Interviewer: What chemical problem does this site on a betaproteobacterial cyclase/dehydrase pose?

Designer: Its strands and loops mix aromatic side chains with charges of both signs, so a binder must cover greasy patches without leaving buried charges unpaired. The structures here are modeled, and every binding effect drawn from them is a prediction, not a measurement.

Interviewer: The target is: MQVRRSALVARPASHLFDLIEGAEHYPAFLPWCAGATILVRDDSVVSADISIRFKGMGFEIRTRNPKRRPEFMAIYLERGPFRRFYGEWQLKVLAEDACKVNFLLDYEFDSAVMTRMAGPVFDKIADKLVDAFVQRAIDVPPPVLAPTAPAEAPRAPDADWPPP

The starting nanobody is: QVQLQESGGGLVQPGGSLRLSCAASGFPINRVALRWYRQAPGEEREFVAFISWSEDITNYADSVKGRFTISRDNGKNTLYLQMNSLKPEDTAVYFCVAQFGVYDRSWGQGTQVTVSS

This is the structural model for those sequences.
């Protein structure tokens, strides 16, 4: 299963990035998200437990997302009913108030039962995920504050994460 | 079966250039994030370079930024590291790495780079 979606968004890349990174707010606008808990958050990584519910069933995932605000977030899975699960959010700054978002996700459930029961609904969730964040970015305007210059120095992603 | 095989290492004078290759088999390289690491004798492994799944996002260790360029050819299923303006401190075994999950990395066997006057 592979999902590739793109959109042009009349919002700053940092605004869209912060909505994507803010998993604790997902239940407010993603109907499939029953809950989300941040486990780790710093400048280079965010990890969260996310509860997914639909049609009387659901499952939980734990993600670990190396990131470089506002341009990039990888999606790795620590826990969940998947044999494989990889993704990327990429945001290209086009102007101060416009960006291009790319979303890439490749996944396979770890059982034939999960593939049959959860697969069609999860495929729709993944396929519409960009549209959901774009709509949220329109509904929640960016803050009107004096800009804080982020650190521009390149950072290695979480490249030293050791295998257990 | 996932396999990574580095090549292109060797002996080079300071200021010289080398291009490392990492041939991948058992998976398409356009579906994972890819990295280069290096290890000097008696040192811990050190991050060198990163390229995202879509190849538009790259990152480098400060010690190599501006001198090294990571790239790939999806048609040849091969990752590259172009190393310019080489210094004696770049002497190390260089490894390519494919990361499939938080704890799921595949490492190449490594290729030796020696920068010596």
């Amino acid at each position: 299963m592979q999902v590739r979606r793109s959109a042009l968004v009349a919002r700053p890349a940092s605004h869209l990035f912060d909505l994507i990174e803010g998993a604790e707010h997902y239940p407010a606008f993603l109907p499939w998200c029953a809950g989300a808990t941040i486990l780790v958050r710093d400048d280079s990584v965010v990890s969260a437990d996310i509860s997914i519910r639909f049609k009387g069933m659901g499952f939980e995932i734990r993600t670990r997302n190396p990131k470089r605000r506002p341009e990039f977030m990888a999606i790795y899975l620590e826990r969940g009913p998947f044999r494989r699960f990889y993704g990327e959010w990429q945001l290209k700054v086009l102007a101060e108030d416009a960006c291009k978002v790319n979303f890439l996700l490749d996944y396979e459930f770890d059982s034939a039962v999960m593939t049959r029961m959860a697969g069609p609904v999860f495929d729709k969730i993944a396929d519409k995920l960009v549209d959901a964040f774009v709509q949220r970015a329109i509904d929640v305007p960016p803050p009107v504050l004096a800009p804080t210059a982020p650190a521009e120095a390149p950072r290695a992603p979480d490249a030293d994460w050791p295998p257990p | 079966q996932v396999q990574l095989q580095e090549s292109g290492g060797g002996l080079v004078q300071p200021g010289g250039s080398l291009r490392l290759s990492c041939a991948a088999s058992g998976f398409p390289i356009n579906r994972v994030a890819l990295r280069w690491y290096r290890q000097a004798p008696g040192e811990e492994r050190e991050f060198v370079a990163f390229i995202s799944w879509s190849e538009d996002i790259t990152n480098y260790a400060d010690s190599v930024k501006g001198r090294f360029t990571i790239s790939r050819d999806n048609g040849k299923n091969t990752l590259y590291l172009q190393m310019n303006s080489l210094k004696p401190e770049d002497t190390a075994v260089y490894f390519c790495v494919a990361q499939f999950g938080v704890y799921d990395r595949s490492w190449g066997q490594g290729t030796q780079v020696t920068v010596s006057s």

Numbering runs sequentially along each chain, not by an antibody scheme. What does p.Tyr103Leu do in the binder's CDR3?

Designer: The starting design, our reference, has no reliable pose, so Tyr103 has no assignable partners. The mutant is predicted to bind worse. Its placement is also uncertain, leaving the cause open.

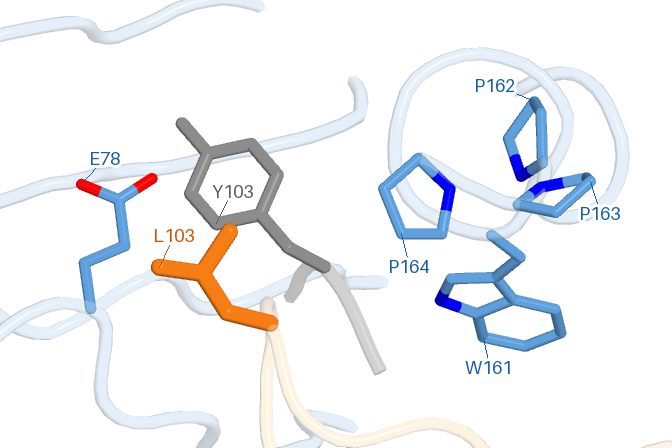
Binder p.Tyr103Leu, with the old side chain gray, the new one orange, and target residues including Glu78 and Trp161 blue. Only one of the repeated predictions is pictured each time, with dashes for its possible hydrogen bonds; some don't hold up in repeat predictions, and the text doesn't count them.

Interviewer: And p.Val102Thr, next door?

Designer: Val102's partners are equally unclear, and the mutation is a predicted loss. Threonine swaps a methyl for a hydroxyl, so polarity may be unwelcome, but no dependable pose supports that.

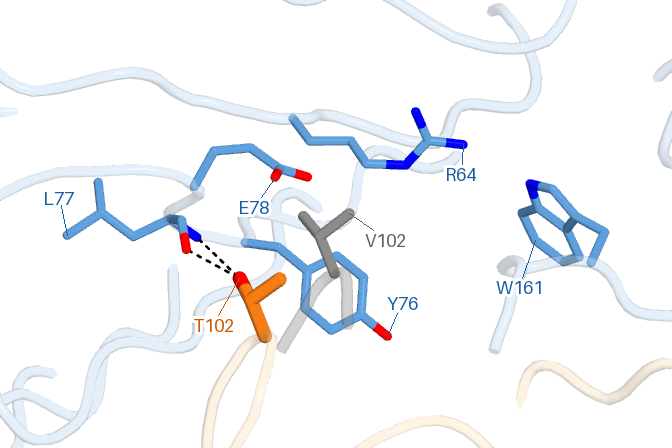
Binder p.Val102Thr with target Arg64, Tyr76, Leu77 and Glu78.

Interviewer: What about p.Phe50Lys in CDR2?

Designer: This trades a ring with unknown contacts for a charge, and is predicted to be damaging. The pose stays too uncertain to explain why.

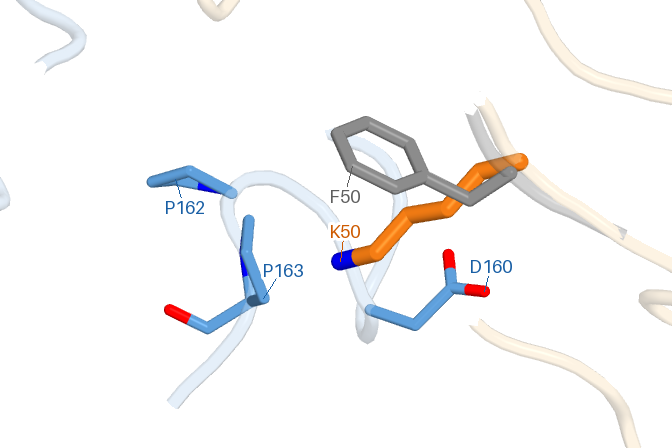
Binder p.Phe50Lys with target Asp160 and Pro162, the old binder overlaid on the new pose.

Interviewer: And p.Tyr103Phe?

Designer: The unplaced tyrosine loses only its hydroxyl, and the design underperforms in silico. Leucine also lacks that group, so it may matter, though neither mutant docks convincingly.

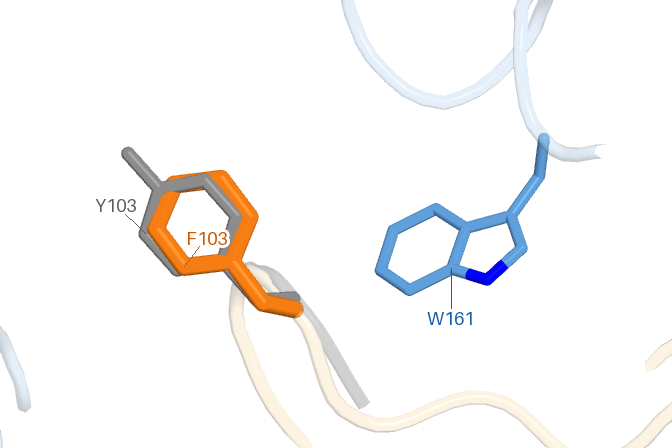
Binder p.Tyr103Phe with target Trp161, the old binder overlaid on the new pose.

Interviewer: How does p.Ile57Phe fare in CDR2?

Designer: Ile57 has no trustworthy contacts. The mutation is predicted to be advantageous, and this design becomes the reference. A defined pose emerges, with Phe57 against target Arg68, Phe72 and Trp161. A flat ring plausibly suits both the aromatic neighbors and arginine's planar charged group.

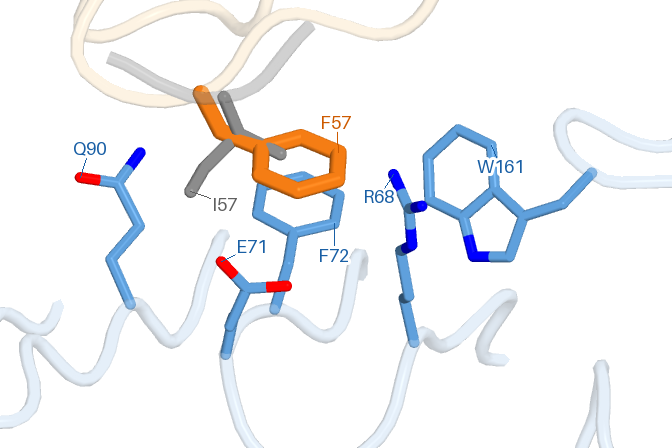
Binder p.Ile57Phe with target Arg68, Phe72 and Trp161.

Interviewer: What of p.Ser52Phe in the same loop?

Designer: Ser52 touches target Phe72 and hydrogen-bonds to Gln90. The mutant is expected to be a far weaker binder. Its pose becomes unreliable, perhaps because the ring has no room.

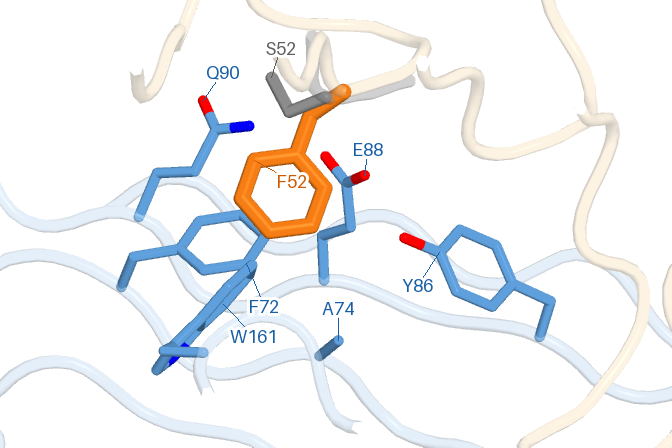
Binder p.Ser52Phe overlaid on the earlier pose, with target Phe72, Glu88 and Gln90.

Interviewer: And p.Ser52Ala?

Designer: This removes the hydroxyl that bonds to target Gln90. It is predicted to be tolerated, with no clear change, so the reference keeps serine. Ala52 still meets target Phe72, suggesting that smallness matters more than the hydrogen bond.

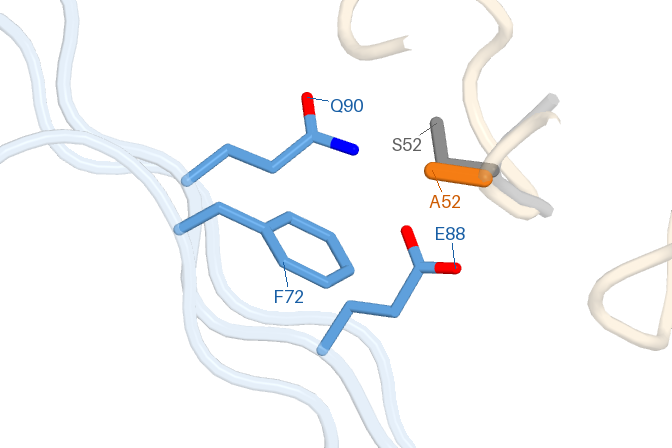
Binder p.Ser52Ala with target Phe72, Glu88 and Gln90.

Interviewer: What happens with p.Phe57Leu?

Designer: The ring lying against target Arg68, Phe72 and Trp161 gives way to a branched chain. The design is predicted to bind worse and has no settled pose. Hydrophobicity alone seems insufficient here.

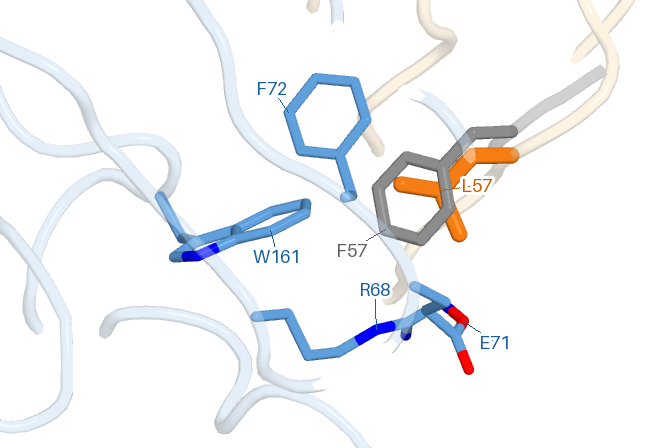
Binder p.Phe57Leu with target Arg68, Phe72 and Trp161.

Interviewer: And p.Gln99Val in CDR3?

Designer: Gln99 rests against target Tyr76. Valine brings a large predicted loss and an uncertain pose. It may be too short to preserve that contact.

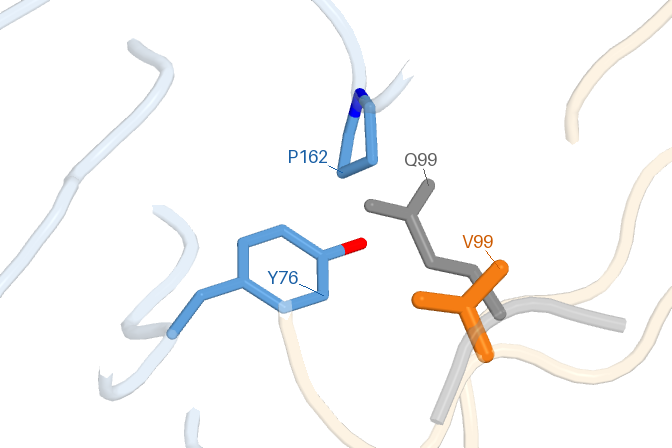
Binder p.Gln99Val with target Tyr76 and Pro162.

Interviewer: How about p.Phe57Met?

Designer: A flexible chain replaces the ring beside target Arg68, Phe72 and Trp161. The design underperforms badly in silico and cannot be placed reliably. With isoleucine, leucine and methionine all behind phenylalanine, an aromatic face looks important.

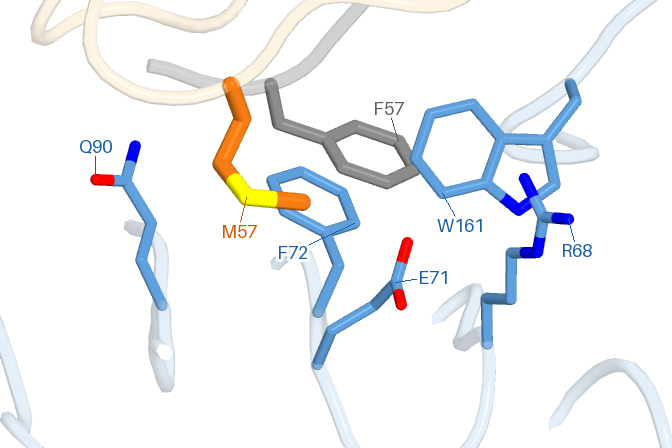
Binder p.Phe57Met with target Arg68, Phe72 and Trp161.

Interviewer: What does p.Phe50Val/p.Ser54Phe do in CDR2?

Designer: Phe50 contacts target Phe72, Trp161 and Pro162, while Ser54 hydrogen-bonds to target Gln90 and touches Leu104. The pair is predicted to be severely damaging, and no clear pose remains. Lost packing at 50, crowding at 54, or both could be responsible.

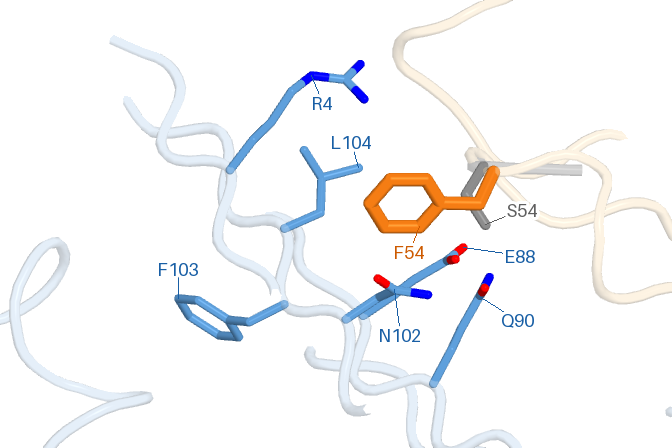
Binder p.Ser54Phe with target Glu88, Gln90 and Leu104.

Interviewer: And p.Gln99Tyr?

Designer: The glutamine against target Tyr76 becomes an aromatic residue. This is predicted to bind far worse, without a credible pose. Since smaller valine also loses, the position may need glutamine's particular shape or polarity.

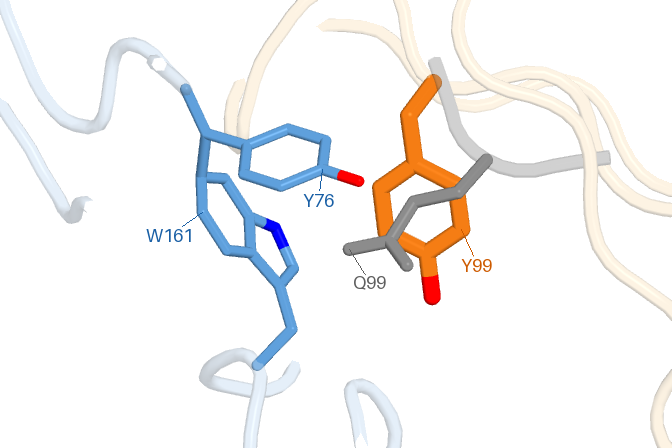
Binder p.Gln99Tyr with target Tyr76 and Trp161.

Interviewer: What about p.Arg31Leu in CDR1?

Designer: Arg31 sits near another positive charge, target Arg84. The mutation gives a large predicted loss, and the pose becomes doubtful. That contact does not explain the result, since relieving repulsion should help.

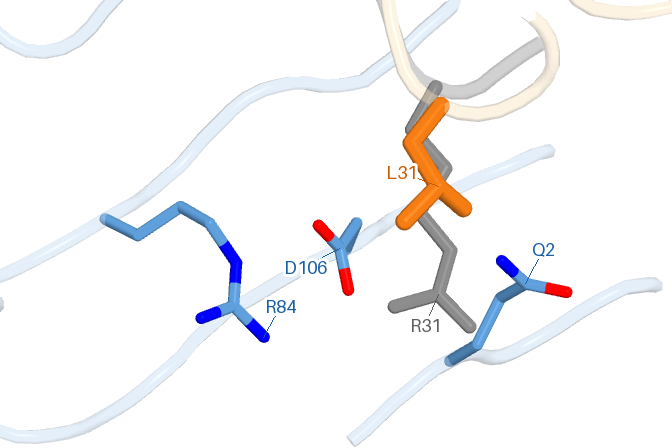
Binder p.Arg31Leu with target Gln2, Arg84 and Asp106.

Interviewer: And p.Gly101Leu in CDR3?

Designer: Gly101 only grazes target Tyr76. Predicted binding is about the same, so the reference stands. Leu101 lies against target Arg83 and Arg84; binder Arg31 now reaches target Asp106, and binder Ala33 meets target Tyr76 and Tyr86. More contact need not mean a better design.

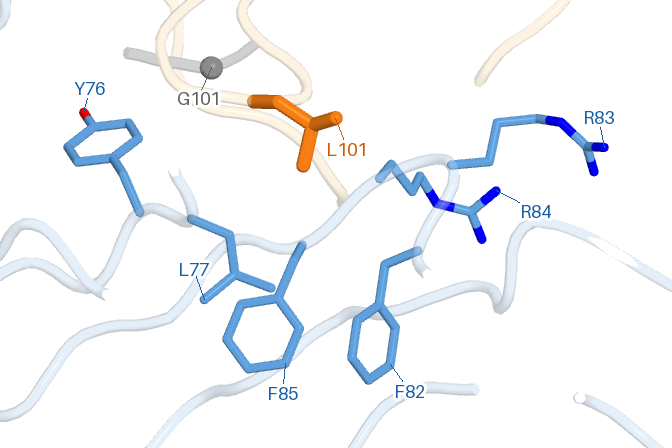
Binder p.Gly101Leu with target Tyr76, Arg83 and Arg84.

Interviewer: How does p.Asn30Ser/p.Gly101Arg fare?

Designer: Asn30, in CDR1, has no consistent partner, and Gly101 just brushes target Tyr76. The pair outperforms the reference in silico and replaces it.

Ser30 makes no lasting contact, while Arg101 hydrogen-bonds to the backbone of target Phe82. Binder Arg35 gains a hydrogen bond to target Tyr76, and binder Val102 pairs backbone to backbone with target Leu77. Arginine's long, polar side chain may anchor the loop, but neither mutation appears alone, so neither can take the credit.

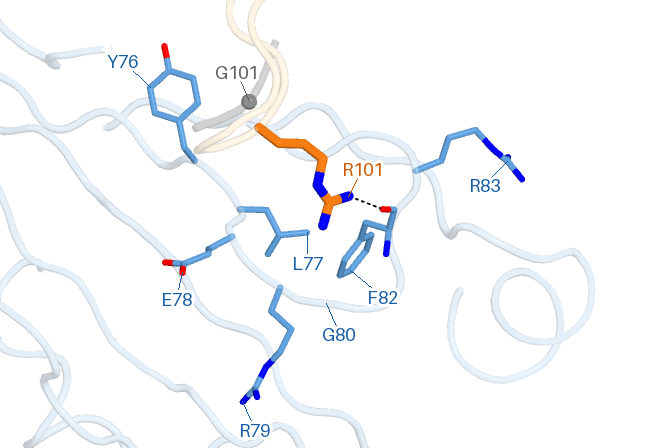
Binder p.Gly101Arg with target Tyr76, Leu77 and Phe82.

Interviewer: What of p.Pro28Thr in CDR1?

Designer: Pro28 has no persistent contact with the target. The mutant is expected to be a stronger binder and becomes the reference. Thr28 finds no partner either, while binder Tyr37 loses a hydrogen bond to target Asp160 and binder Phe50 loses contact with target Pro162. Contacts do not explain the outcome, though removing proline might relax the loop.

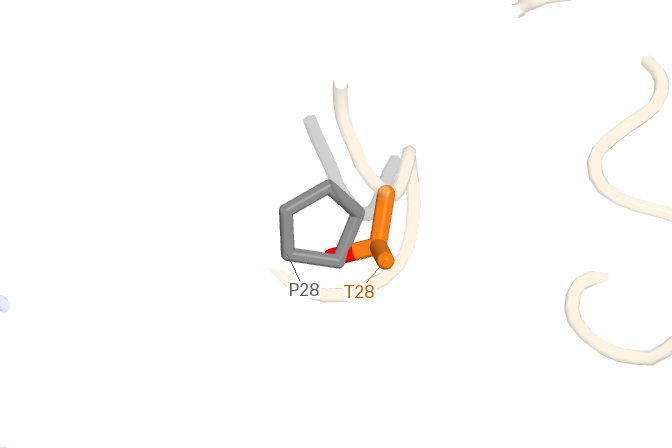
Binder p.Pro28Thr, with no target residue near enough to draw.

Interviewer: And p.Val32Ile in that loop?

Designer: Val32 does not steadily engage the target. The mutation is a predicted gain and joins the reference. Ile32 only skims target Tyr86, so its extra carbon may help by filling space there or within the binder.

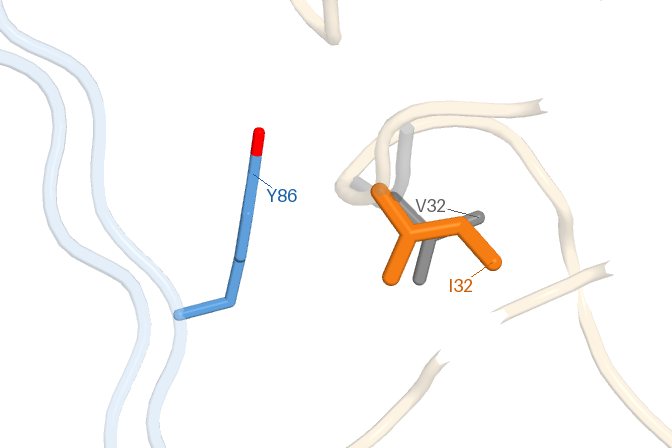
Binder p.Val32Ile with target Tyr86.

Interviewer: What does p.Asn59Trp do in CDR2?

Designer: Asn59 hydrogen-bonds to target Arg68. Tryptophan is predicted to be tolerated, with little difference, and is not kept. It lies against target Arg68 and Trp161. Binder Asp62 gains a backbone hydrogen bond to target Asp158, but their negative charges also come close, so benefits and costs may cancel.

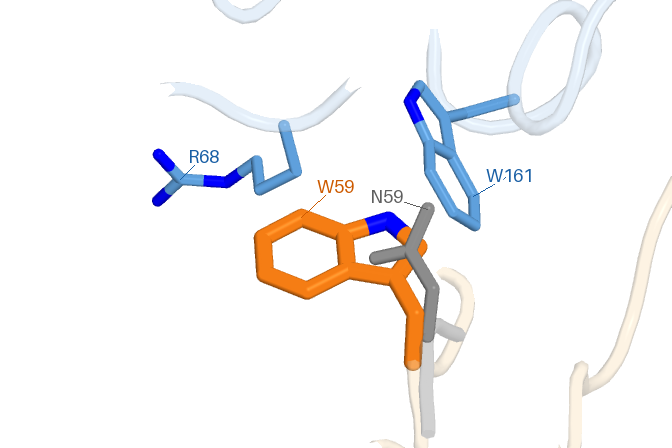
Binder p.Asn59Trp with target Arg68 and Trp161.

Interviewer: Which design comes out best overall?

Designer: The one carrying p.Pro28Thr/p.Asn30Ser/p.Val32Ile/p.Ile57Phe/p.Gly101Arg. It has a confidently modeled interface and is predicted to bind far better than the start.

Its sequence is: QVQLQESGGGLVQPGGSLRLSCAASGFTISRIALRWYRQAPGEEREFVAFISWSEDFTNYADSVKGRFTISRDNGKNTLYLQMNSLKPEDTAVYFCVAQFRVYDRSWGQGTQVTVSS

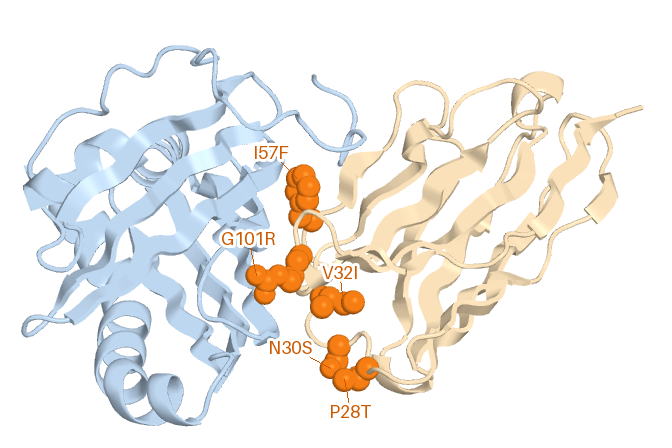
The whole final complex, with the target pale blue, the binder pale orange, and side chains that differ from the start as orange spheres.

Interviewer: What does this target want from a binder?

Designer: The predictions favor aromatic packing around target Phe72 and Trp161, supplied by binder Phe57 and Phe50, with framework Phe47 also against Trp161. Binder Trp53, never varied, covers a strand patch including target Tyr86, Glu88 and Leu104. Beside it, position 52 suits serine or alanine, and Ser54 hydrogen-bonds to target Gln90.

In CDR3, they favor Gln99 against target Tyr76, Val102 along target Leu77, and Tyr103 against target Glu78. Arg101, reaching the target backbone, is favored together with Ser30, and CDR1 also prefers Thr28 and Ile32. Binder Arg31, Arg45 and Arg105 form modeled salt bridges with target Asp106, Asp158 and Asp160, respectively.

The predictions argue against aliphatic side chains at binder position 57, bulk at 52, lysine at 50, leucine at 31, valine or tyrosine at 99, threonine at 102, leucine or phenylalanine at 103, and combining valine at 50 with phenylalanine at 54.